Client: What are we working with?

Consultant: The target is SMc04008-like domain-containing protein from unclassified Erythrobacter, and the sequence may be one domain of it. The binder is a nanobody of 118 residues. Both chains are numbered sequentially.
Target sequence: MTDHNDPLDTLDDQYAAAAFRRLVRHLRHRHDAQNIELMGLAGFCRNCLADWIRDAGYEGDKAQARELIHGMPMEEWKATRQLPATEEQIAAMEKSLTRNKPDLR
Starting nanobody: EVQLVESGGGLVQAGGSLRLSCAASGSTLSDYYIRWYRQAPGKQRELVASIFDDEYKYYVDSVKGRFTISRDNAENTLYLQMNSLKPEDTAVYYCWDQGSGGGYKYYWGQGTQVTVSS

Modelled complex:
Amino acid sequence: MTDHNDPLDTLDDQYAAAAFRRLVRHLRHRHDAQNIELMGLAGFCRNCLADWIRDAGYEGDKAQARELIHGMPMEEWKATRQLPATEEQIAAMEKSLTRNKPDLR
Amino acid sequence: EVQLVESGGGLVQAGGSLRLSCAASGSTLSDYYIRWYRQAPGKQRELVASIFDDEYKYYVDSVKGRFTISRDNAENTLYLQMNSLKPEDTAVYYCWDQGSGGGYKYYWGQGTQVTVSS
Repeated sequence: MTDHNDPLDTLDDQYAAAAFRRLVRHLRHRHDAQNIELMGLAGFCRNCLADWIRDAGYEGDKAQARELIHGMPMEEWKATRQLPATEEQIAAMEKSLTRNKPDLR
Repeated sequence: EVQLVESGGGLVQAGGSLRLSCAASGSTLSDYYIRWYRQAPGKQRELVASIFDDEYKYYVDSVKGRFTISRDNAENTLYLQMNSLKPEDTAVYYCWDQGSGGGYKYYWGQGTQVTVSS
């Protein structure tokens, strides 16, 4: 995903890491924003962040990465934070995901 | 790296049923975004059904109530139960797995033919 000559690539890793950790903690705090809603708005959610740290080399499995990002086991998050999705939210996610890749149909 | 293989297609009379399977190898299916697509001859590939986060299921209107998407995590397999089949359901059916969140990686199966005779 790195673009050659992208100024973002020159950002000191310690600043990027600190900002990422703040993003993750902010998303934990804002648990009122459901993963399905984030998917509809921006095409990614907390689960995507868990995938991205694994893509970057994190050695934990999917459950461990999800727990790292959510701040609790995913089973607990679903039981205490996650709400049922509406049909409109699901449709919004499906539409949003077509914008993430040029050849998604 | 995931390899996807569909099976369960075939020839069936209208009103009949088929169960399609998509077995993943090389890695596990994505936990949160997997789809079935279909493509009739001369037409564009279209979404049929999807499952998000092992819970949220979506169906296009033409199959809602007739088709059921499901997955078996222990068998690393995605299913499409197709009931009350119609000739317009005739197509090659593909599974699709979002390898990493955000859709920057994805994998297609090879497809399985479904033919519904009138």

Client: Where does the nanobody sit, and how solid is that picture?

Consultant: Structures and binding effects here are all computed, not measured, so whether any design really binds is unknown. The modelled site is mostly helical. Target M39, I90, M93 and L97 offer greasy surface, D51, D55, E87 and E94 carry negative charge, and K62, R66 and K78 carry positive charge. Target loops add Q82, A85 and K101. In the starting nanobody, CDR1 uses Y32 against target N47 and D51, while Y33 and R35 engage target E94. In CDR2, F52 lies against target I36, M39 and M93, D53 pairs with target R66 and K78, and Y56 and Y58 cover the area around target I90. CDR3 reaches target D51, W52, D55, N100 and K101.

Client: Trial 1 combines R35K in CDR1, Y56H in CDR2, and G103S + Y106V in CDR3. What happens?

Consultant: The set is predicted to weaken binding, so the start remains the current lead. K35 keeps the salt bridge to target E94. H56 still touches target P84 and A85 but loses Y56's contacts with target Q82 and I90. S103 gives up a backbone hydrogen bond to target K101, and V106 no longer reaches that lysine. A smaller ring at 56 probably covers less surface, but the four changes can't be separated.

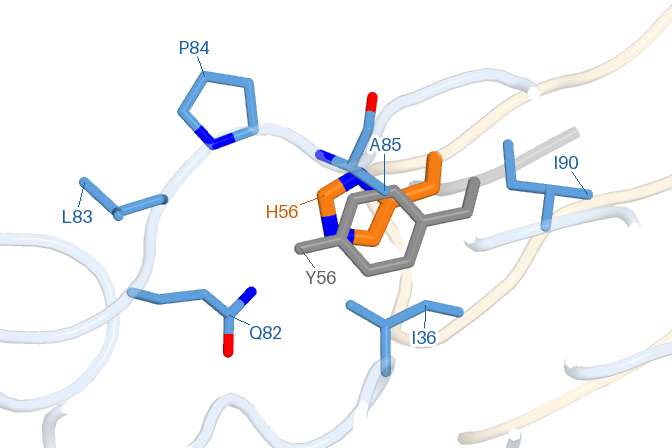
Close-up of Y56H with target residues I36, Q82, L83, P84, A85 and I90; the old side chain is gray, the new one orange and the target blue. Throughout, dashed lines are the polar contacts of just the one model drawn; the discussion ignores those that don't recur across predictions.

Client: Trial 2 is a single substitution in CDR3, G101S. Does a small polar side chain help there?

Consultant: Binding is predicted to weaken, and the current lead is unchanged. G101 makes backbone hydrogen bonds to target D51 and W52. With S101 the model finds no placement it can trust, so there are no new contacts to read. Serine is only slightly larger than glycine, and the cause stays open.

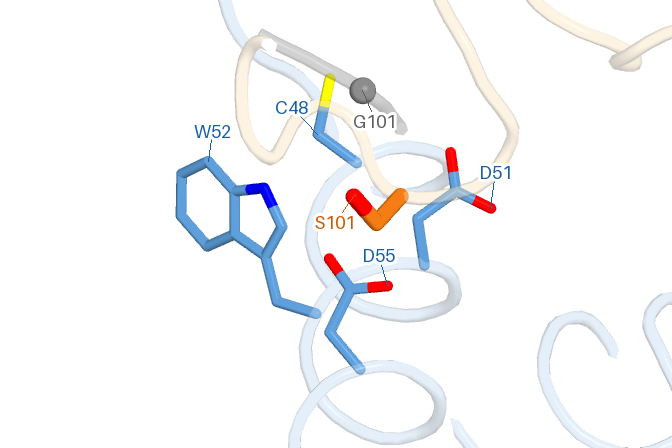
Close-up of G101S near target residues C48, D51, W52 and D55.

Client: Trial 3 reverses a charge in CDR2: D53R. How does that fare?

Consultant: This substitution is predicted to impair binding strongly, and D53 stays. In the current lead, D53 forms salt bridges with target R66 and K78, and its backbone also hydrogen-bonds to K78. R53 has no dependable modelled position. The likely reason is charge: an arginine would face two positive target residues where an aspartate had paired with them.

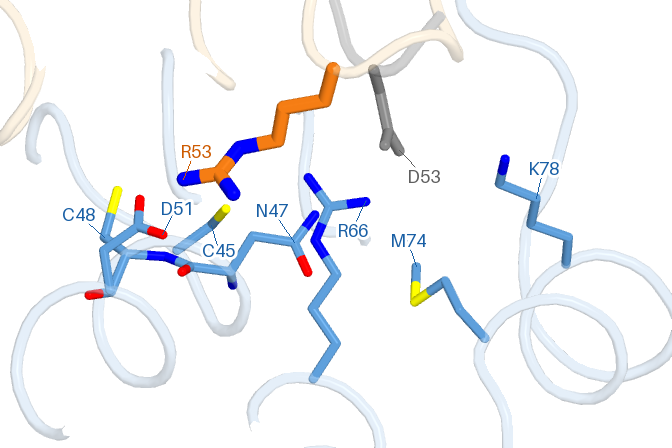
Close-up of D53R with target residues C45, N47, C48, D51, R66, M74 and K78.

Client: Trial 4 spreads out: D31N in CDR1, K57P in CDR2, and G103N + Y104S in CDR3.

Consultant: Together they are predicted to impair binding, so none is carried forward. D31 and K57 make only light contact in the current lead, with target K62 and R66 and with target I90 respectively. G103 offers a backbone hydrogen bond to target K101, and Y104 lies against target W52. The variant's pose is too uncertain to show what replaces them. Losing the aromatic ring at 104 may contribute, though the trial doesn't isolate it.

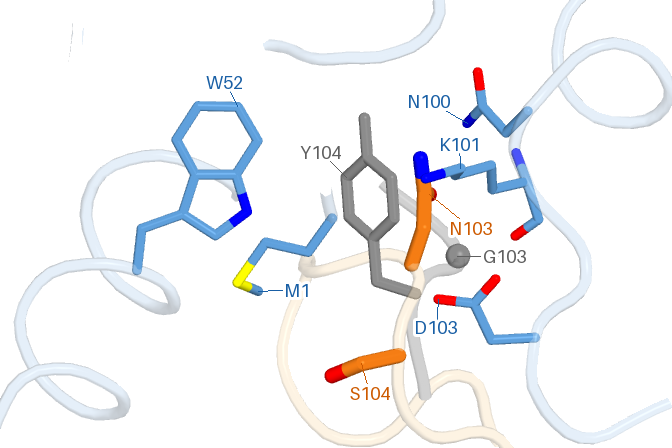
Close-up of G103N and Y104S with target residues M1, W52, N100, K101 and D103.

Client: Trial 5 takes L29F in CDR1, D53L in CDR2, and G101P + Y106I in CDR3. What is the result?

Consultant: A large loss of binding is predicted, and the current lead stands. L29 is marginal, just reaching target K62. D53 holds the salt bridges to target R66 and K78, G101 makes backbone hydrogen bonds to target D51 and W52, and Y106 rests on target K101. No reliable new contacts emerge. L53 can't replace aspartate's charge, which probably hurts, but the other three changes share the result.

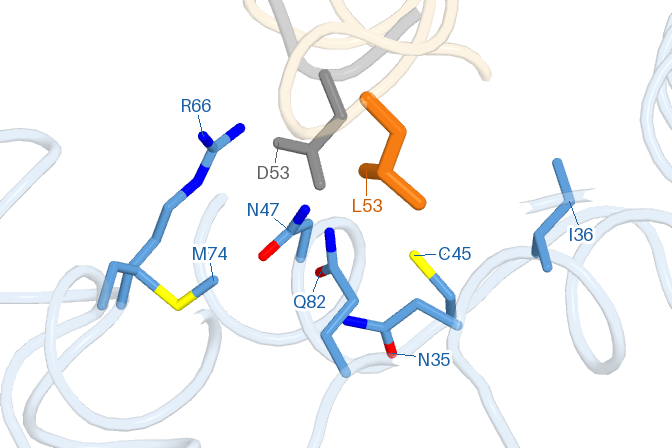
Close-up of D53L with target residues N35, I36, C45, N47, R66, M74 and Q82.

Client: Trial 6 has Y32F in CDR1, F52V in CDR2, and Y104W + Y106D in CDR3. How does this set compare?

Consultant: It is predicted to improve binding, and all four substitutions enter the current lead. Y32 had contacted target N47 and D51; F32 instead sits against target M39, C48 and L97. V52 keeps target M93 and adds L97, while giving up I36 and M39. W104 moves from target W52 to N100 and K101, and D106 forms a salt bridge with K101. Elsewhere, R35 gains a hydrogen bond to target T98, while D53 loses its bridge to K78. Swapping tyrosine for phenylalanine plausibly suits the greasy patch, but no single change can claim the gain.

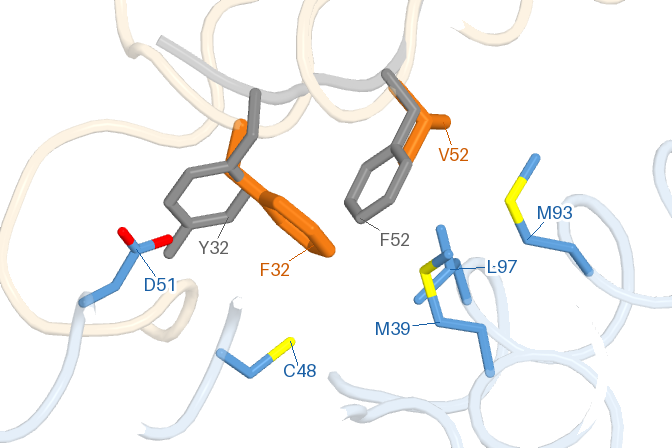
Close-up of Y32F and F52V with target residues M39, C48, D51, M93 and L97.

Client: Trial 7 puts R35H in CDR1, V52I + D53N in CDR2, and D106Y in CDR3 onto that lead.

Consultant: Binding is predicted to weaken greatly, so all four are dropped. R35 has a salt bridge with target E94 and a hydrogen bond to T98. V52 touches target M93 and L97, D53 engages N47 and R66, and D106 pairs with K101. The new arrangement can't be modelled with confidence. N53 removes a negative charge facing target R66, a probable cost among several possible ones.

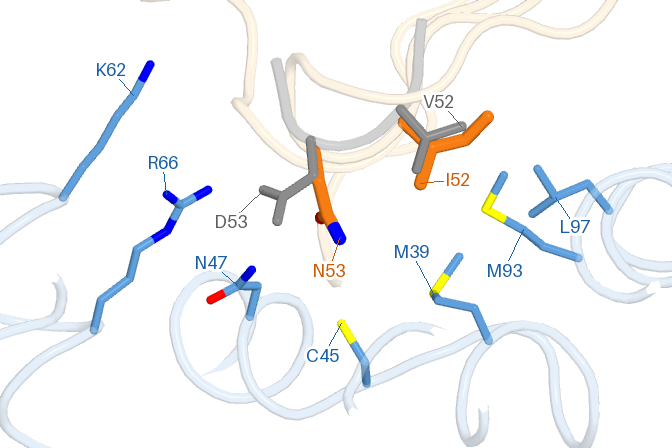
Close-up of V52I and D53N with target residues M39, C45, N47, K62, R66, M93 and L97.

Client: Trial 8 changes three CDR2 residues, D54Q + K57M + Y58H, along with K105L in CDR3. Does the lead tolerate that?

Consultant: No; the combination is predicted to impair binding severely, and the lead is kept. D54 and K57 have only slight contact, with target K62 and I90, and K105 has none that persists. Y58 is the substantial one, lying against target I90, A91 and E94. The variant gives no trustworthy contacts. The smaller ring of H58 may cover that patch less well, but this remains a guess within a group of four.

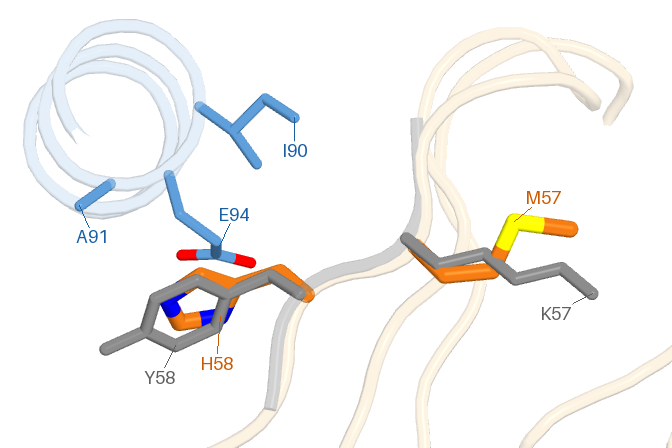
Close-up of K57M and Y58H with target residues I90, A91 and E94.

Client: Trial 9 pairs two CDR2 substitutions, D53N + Y56I. What do the contacts show?

Consultant: The pair is predicted to weaken binding by a wide margin, and the current lead holds. N53 keeps the hydrogen bond to target N47 but loses the salt bridge to R66. Y56 spans target I36, M39, A85, I90 and M93 and hydrogen-bonds to Q82; I56 retains only A85 and I90. The whole pose also shifts, costing F32 and V52 their contacts with target L97. Lost charge and lost aromatic surface are both likely contributors, in unknown proportion.

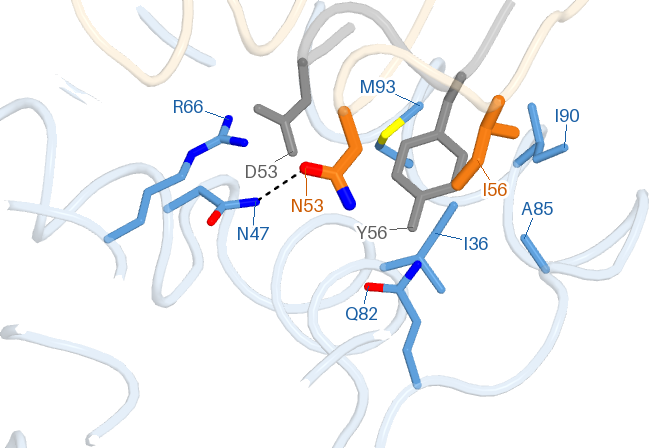
Close-up of D53N and Y56I with target residues I36, N47, R66, Q82, A85, I90 and M93.

Client: Trial 10 trims one CDR2 side chain: E55A. How much does E55 matter?

Consultant: It appears to matter: E55A is predicted to impair binding, so E55 stays. That glutamate forms a salt bridge with target K78 and a hydrogen bond to Q82. A55 has no lasting contact with the target. T28 gains a hydrogen bond to target K62, but this evidently doesn't compensate. The small, uncharged alanine can't pair with K78, which probably explains the loss.

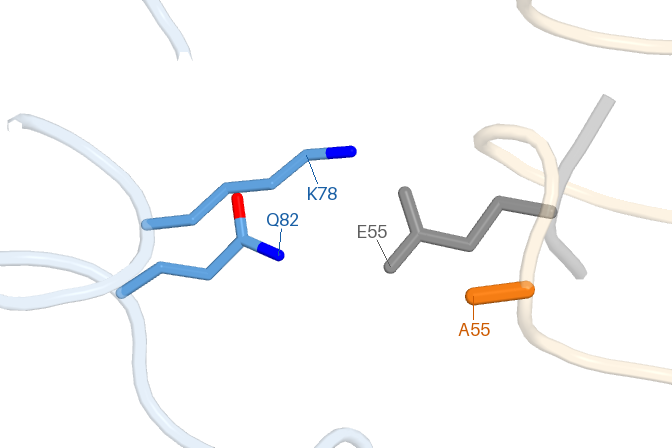
Close-up of E55A with target residues K78 and Q82.

Client: Trial 11 joins Y33H in CDR1 to S100P in CDR3. Where does that lead?

Consultant: To predicted stronger binding; both substitutions join the current lead. H33 preserves Y33's hydrogen bond to target E94 and its packing against L97. P100 brushes target D55, where S100 had no stable contact. Y37, in the framework, gains contact with target L104, while D106 loses its salt bridge to K101. These modest exchanges don't clearly explain the gain, and the two substitutions aren't tested apart.

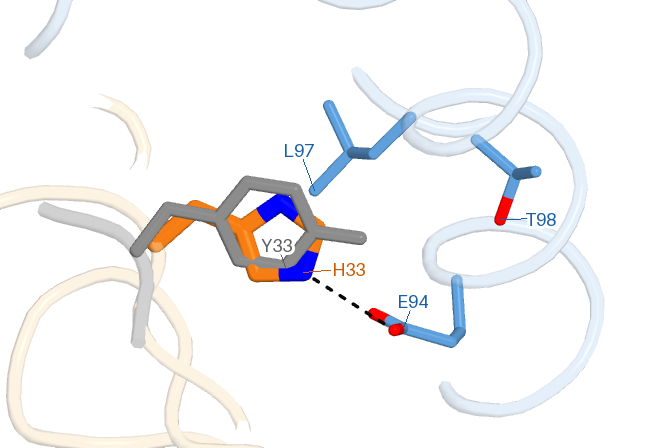
Close-up of Y33H with target residues E94, L97 and T98.

Client: Trial 12 is D54L in CDR2, swapping a charged side chain for a greasy one.

Consultant: Predicted binding is essentially unchanged, so the substitution isn't adopted. D54 touches target K62 only lightly, and so does L54. Some packing disappears elsewhere, including Y56 against target M39 and the contacts of Y37 and W96 with L104. Position 54 seems to lie at the edge of the interface, where side-chain chemistry has little influence.

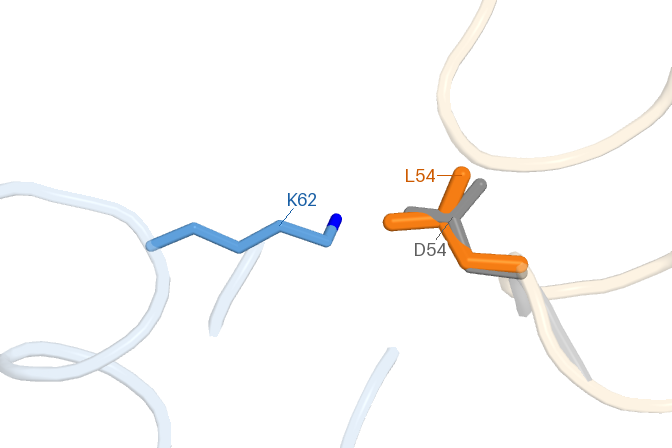
Close-up of D54L beside target residue K62.

Client: Trial 13 brings R35K in CDR1 together with P100R + G101A + K105E in CDR3. What follows?

Consultant: A severe weakening of binding is predicted, and the current lead is retained. K35 keeps the salt bridge to target E94 but loses R35's hydrogen bond to T98. R100 and E105 find no lasting partner, and A101 loses G101's backbone hydrogen bond to target D55. The pose moves as well, bringing R71 near target K62, where like charges should repel. No one substitution can be blamed.

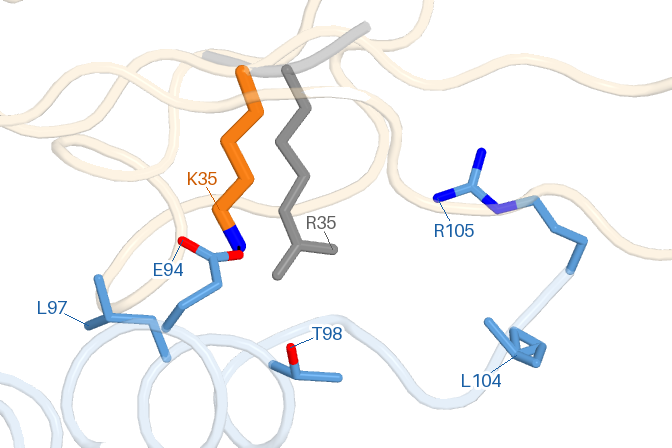
Close-up of R35K with target residues E94, L97, T98, L104 and R105.

Client: Trial 14 places a long positive side chain in CDR3: G101R. Does it profit from the nearby acids?

Consultant: Not on balance: binding is predicted to stay about level, and G101 remains. R101 does form salt bridges with target D51 and D55, replacing the backbone hydrogen bond to D55. It also comes close to target R54, another positive charge. Contacts from D31 to target K62 and from D53 to N47 fade. The new attraction is probably offset by that repulsion and those losses.

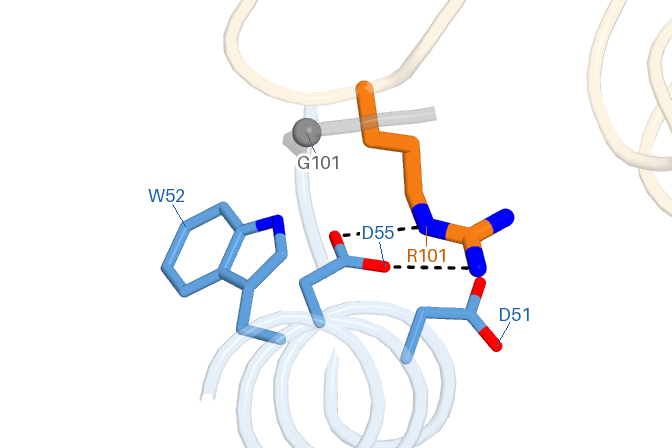
Close-up of G101R with target residues D51, W52 and D55.

Client: Trial 15 returns a phenylalanine to CDR2 with V52F. How does it behave in this lead?

Consultant: It is predicted to impair binding markedly, so V52 stays. V52 touches target M39, M93 and L97; F52 keeps the two methionines but loses L97. The wider effect is on F32, which loses its contacts with target M39, C48 and L97. The starting design carried F52 beside Y32, not F32. The larger ring probably crowds the present arrangement.

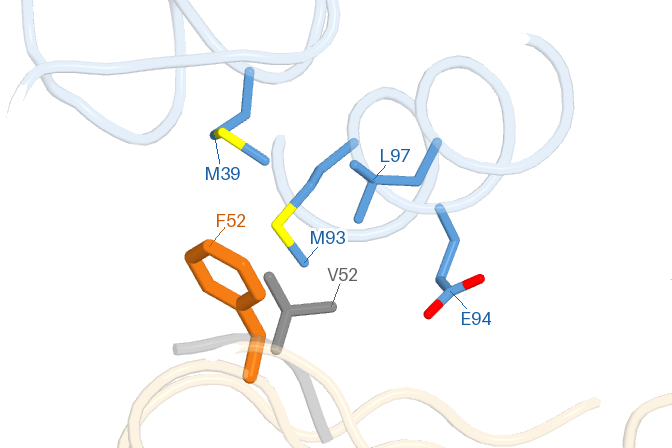
Close-up of V52F with target residues M39, M93, E94 and L97.

Client: Trial 16 has D31E in CDR1, D53A + Y56F in CDR2, and G103Y in CDR3.

Consultant: The group is predicted to weaken binding, and nothing is carried forward. E31 loses D31's salt bridge to target K62. A53 barely reaches R66, where D53 had a salt bridge, and loses N47. F56 still covers target I36, A85 and M93 but not M39 or I90, and Y103 has no durable contact. D106 regains its bridge to target K101. Fewer opposite-charge pairs at 31 and 53 may explain part of the loss.

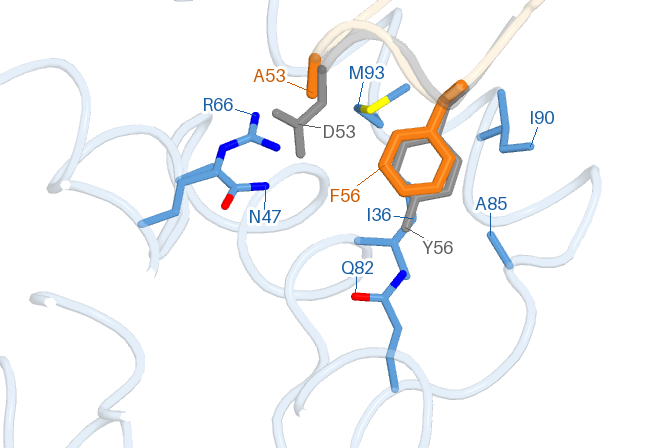
Close-up of D53A and Y56F with target residues I36, N47, R66, Q82, A85, I90 and M93.

Client: Trial 17 tests Y56I + K57V, both in CDR2. Is Y56 replaceable here?

Consultant: Apparently not by this pair, which is predicted to impair binding strongly; the lead is unchanged. Y56 spreads across target I36, M39, A85, I90 and M93, whereas K57 only grazes I90. The variant has no reliable pose, so its contacts are unknown. Isoleucine lacks tyrosine's broad ring, a likely handicap, although K57V isn't ruled out as a contributor.

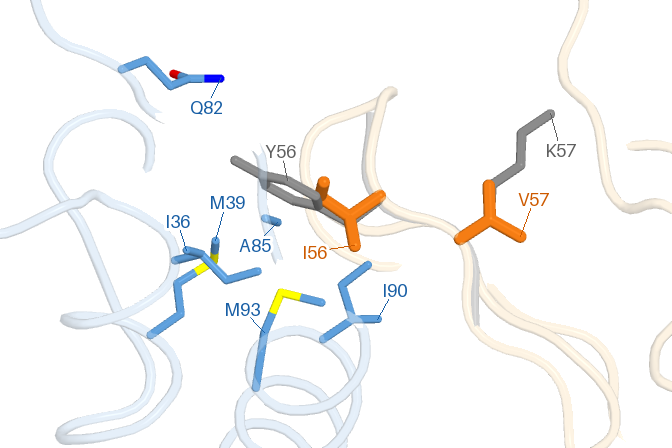
Close-up of Y56I and K57V with target residues I36, M39, Q82, A85, I90 and M93.

Client: Trial 18 isolates a neighbor in CDR2: Y58N. What does that reveal?

Consultant: Binding is predicted to drop sharply, so Y58 is kept. Y58 lies across target I90, A91 and E94, while N58 retains only I90. D106 regains its salt bridge with target K101, but G102 loses a backbone hydrogen bond to D55. Asparagine is smaller and has no aromatic ring, so poorer coverage of the helix is the probable cause.

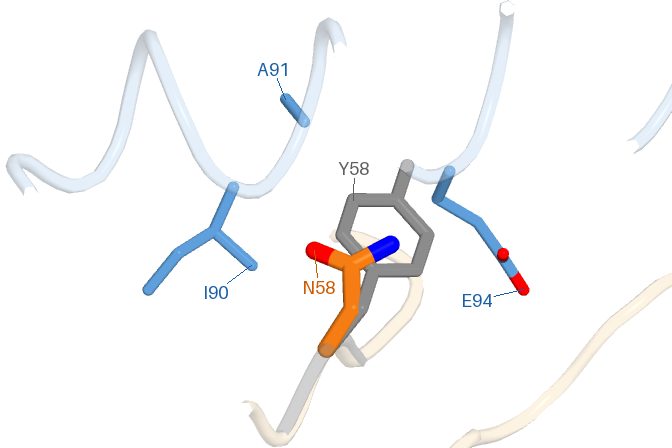
Close-up of Y58N with target residues I90, A91 and E94.

Client: Trial 19 revisits G101S in CDR3, now in the current lead rather than the start. Does the setting matter?

Consultant: It seems to: here G101S is predicted to improve binding, and S101 joins the lead. G101 had a backbone hydrogen bond to target D55; S101 hydrogen-bonds to D51 and W52 instead. W104 also gains contact with target L97, T98 and N100, while D53 loses packing on N47 and Y56 loses M39. A small polar side chain suits this partly acidic spot, but the contrast with trial 2 suggests that the surrounding residues decide whether it pays.

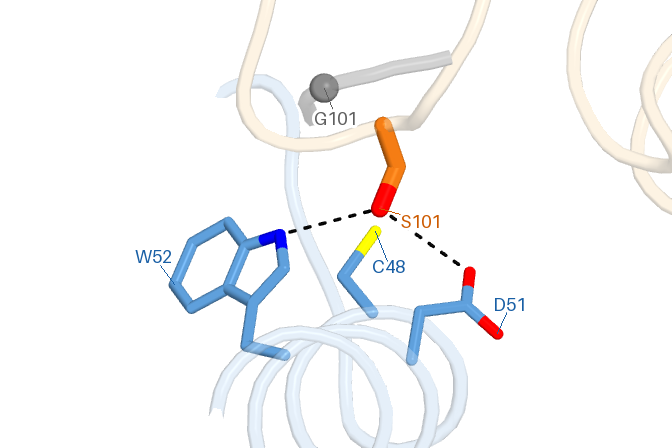
Close-up of G101S with target residues C48, D51 and W52.

Client: Which design is best overall?

Consultant: The lead after trial 19, with Y32F + Y33H + F52V + S100P + G101S + Y104W + Y106D relative to the start. Its binding is predicted to be far stronger than the starting design's, and its modelled interface is confident.
Final nanobody: EVQLVESGGGLVQAGGSLRLSCAASGSTLSDFHIRWYRQAPGKQRELVASIVDDEYKYYVDSVKGRFTISRDNAENTLYLQMNSLKPEDTAVYYCWDQGPSGGWKDYWGQGTQVTVSS

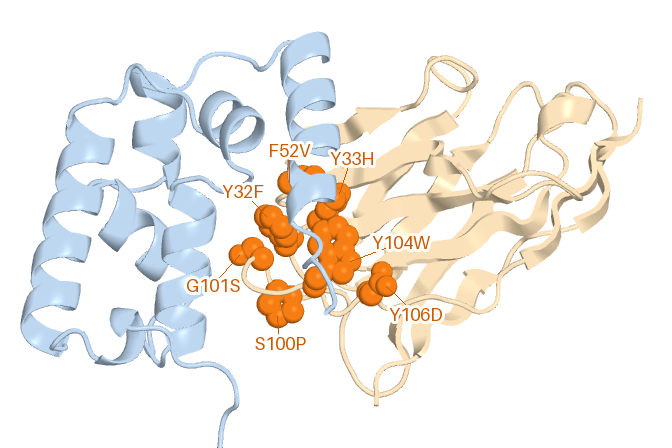
The whole final complex, with the target pale blue, the nanobody pale orange and the side chains that differ from the start shown as orange spheres.

Client: What does this target want from a binder?

Consultant: The predictions favor matching its charges first. An acid at 53 faces target R66: D53R alone is strongly unfavorable, and every set that neutralizes D53 also loses. E55 serves target K78 and Q82, and its removal alone costs binding. R35 pairs with target E94; lysine can keep that bridge, yet both sets containing R35K lose, so arginine is the safer choice rather than a proven need.

Next comes aromatic coverage. Y58 has the clearest support, since Y58N alone is sharply worse. Y56 belongs beside it, though its replacements were always tested with other changes. F32 and V52 work as a pair against target M39, M93 and L97, and a bulky phenylalanine at 52 is best avoided once F32 is present.

In CDR3, W104 covers target L97 through P102, but its benefit was never isolated. Position 101 favors serine only in the later setting, and arginine there brings no net gain. H33 keeps target E94 engaged, though its credit is shared with P100. D106 arrived with a successful group but has no lasting contact in the final model, so its value is uncertain. Position 54 is a poor place to seek gains, as D54L changes almost nothing.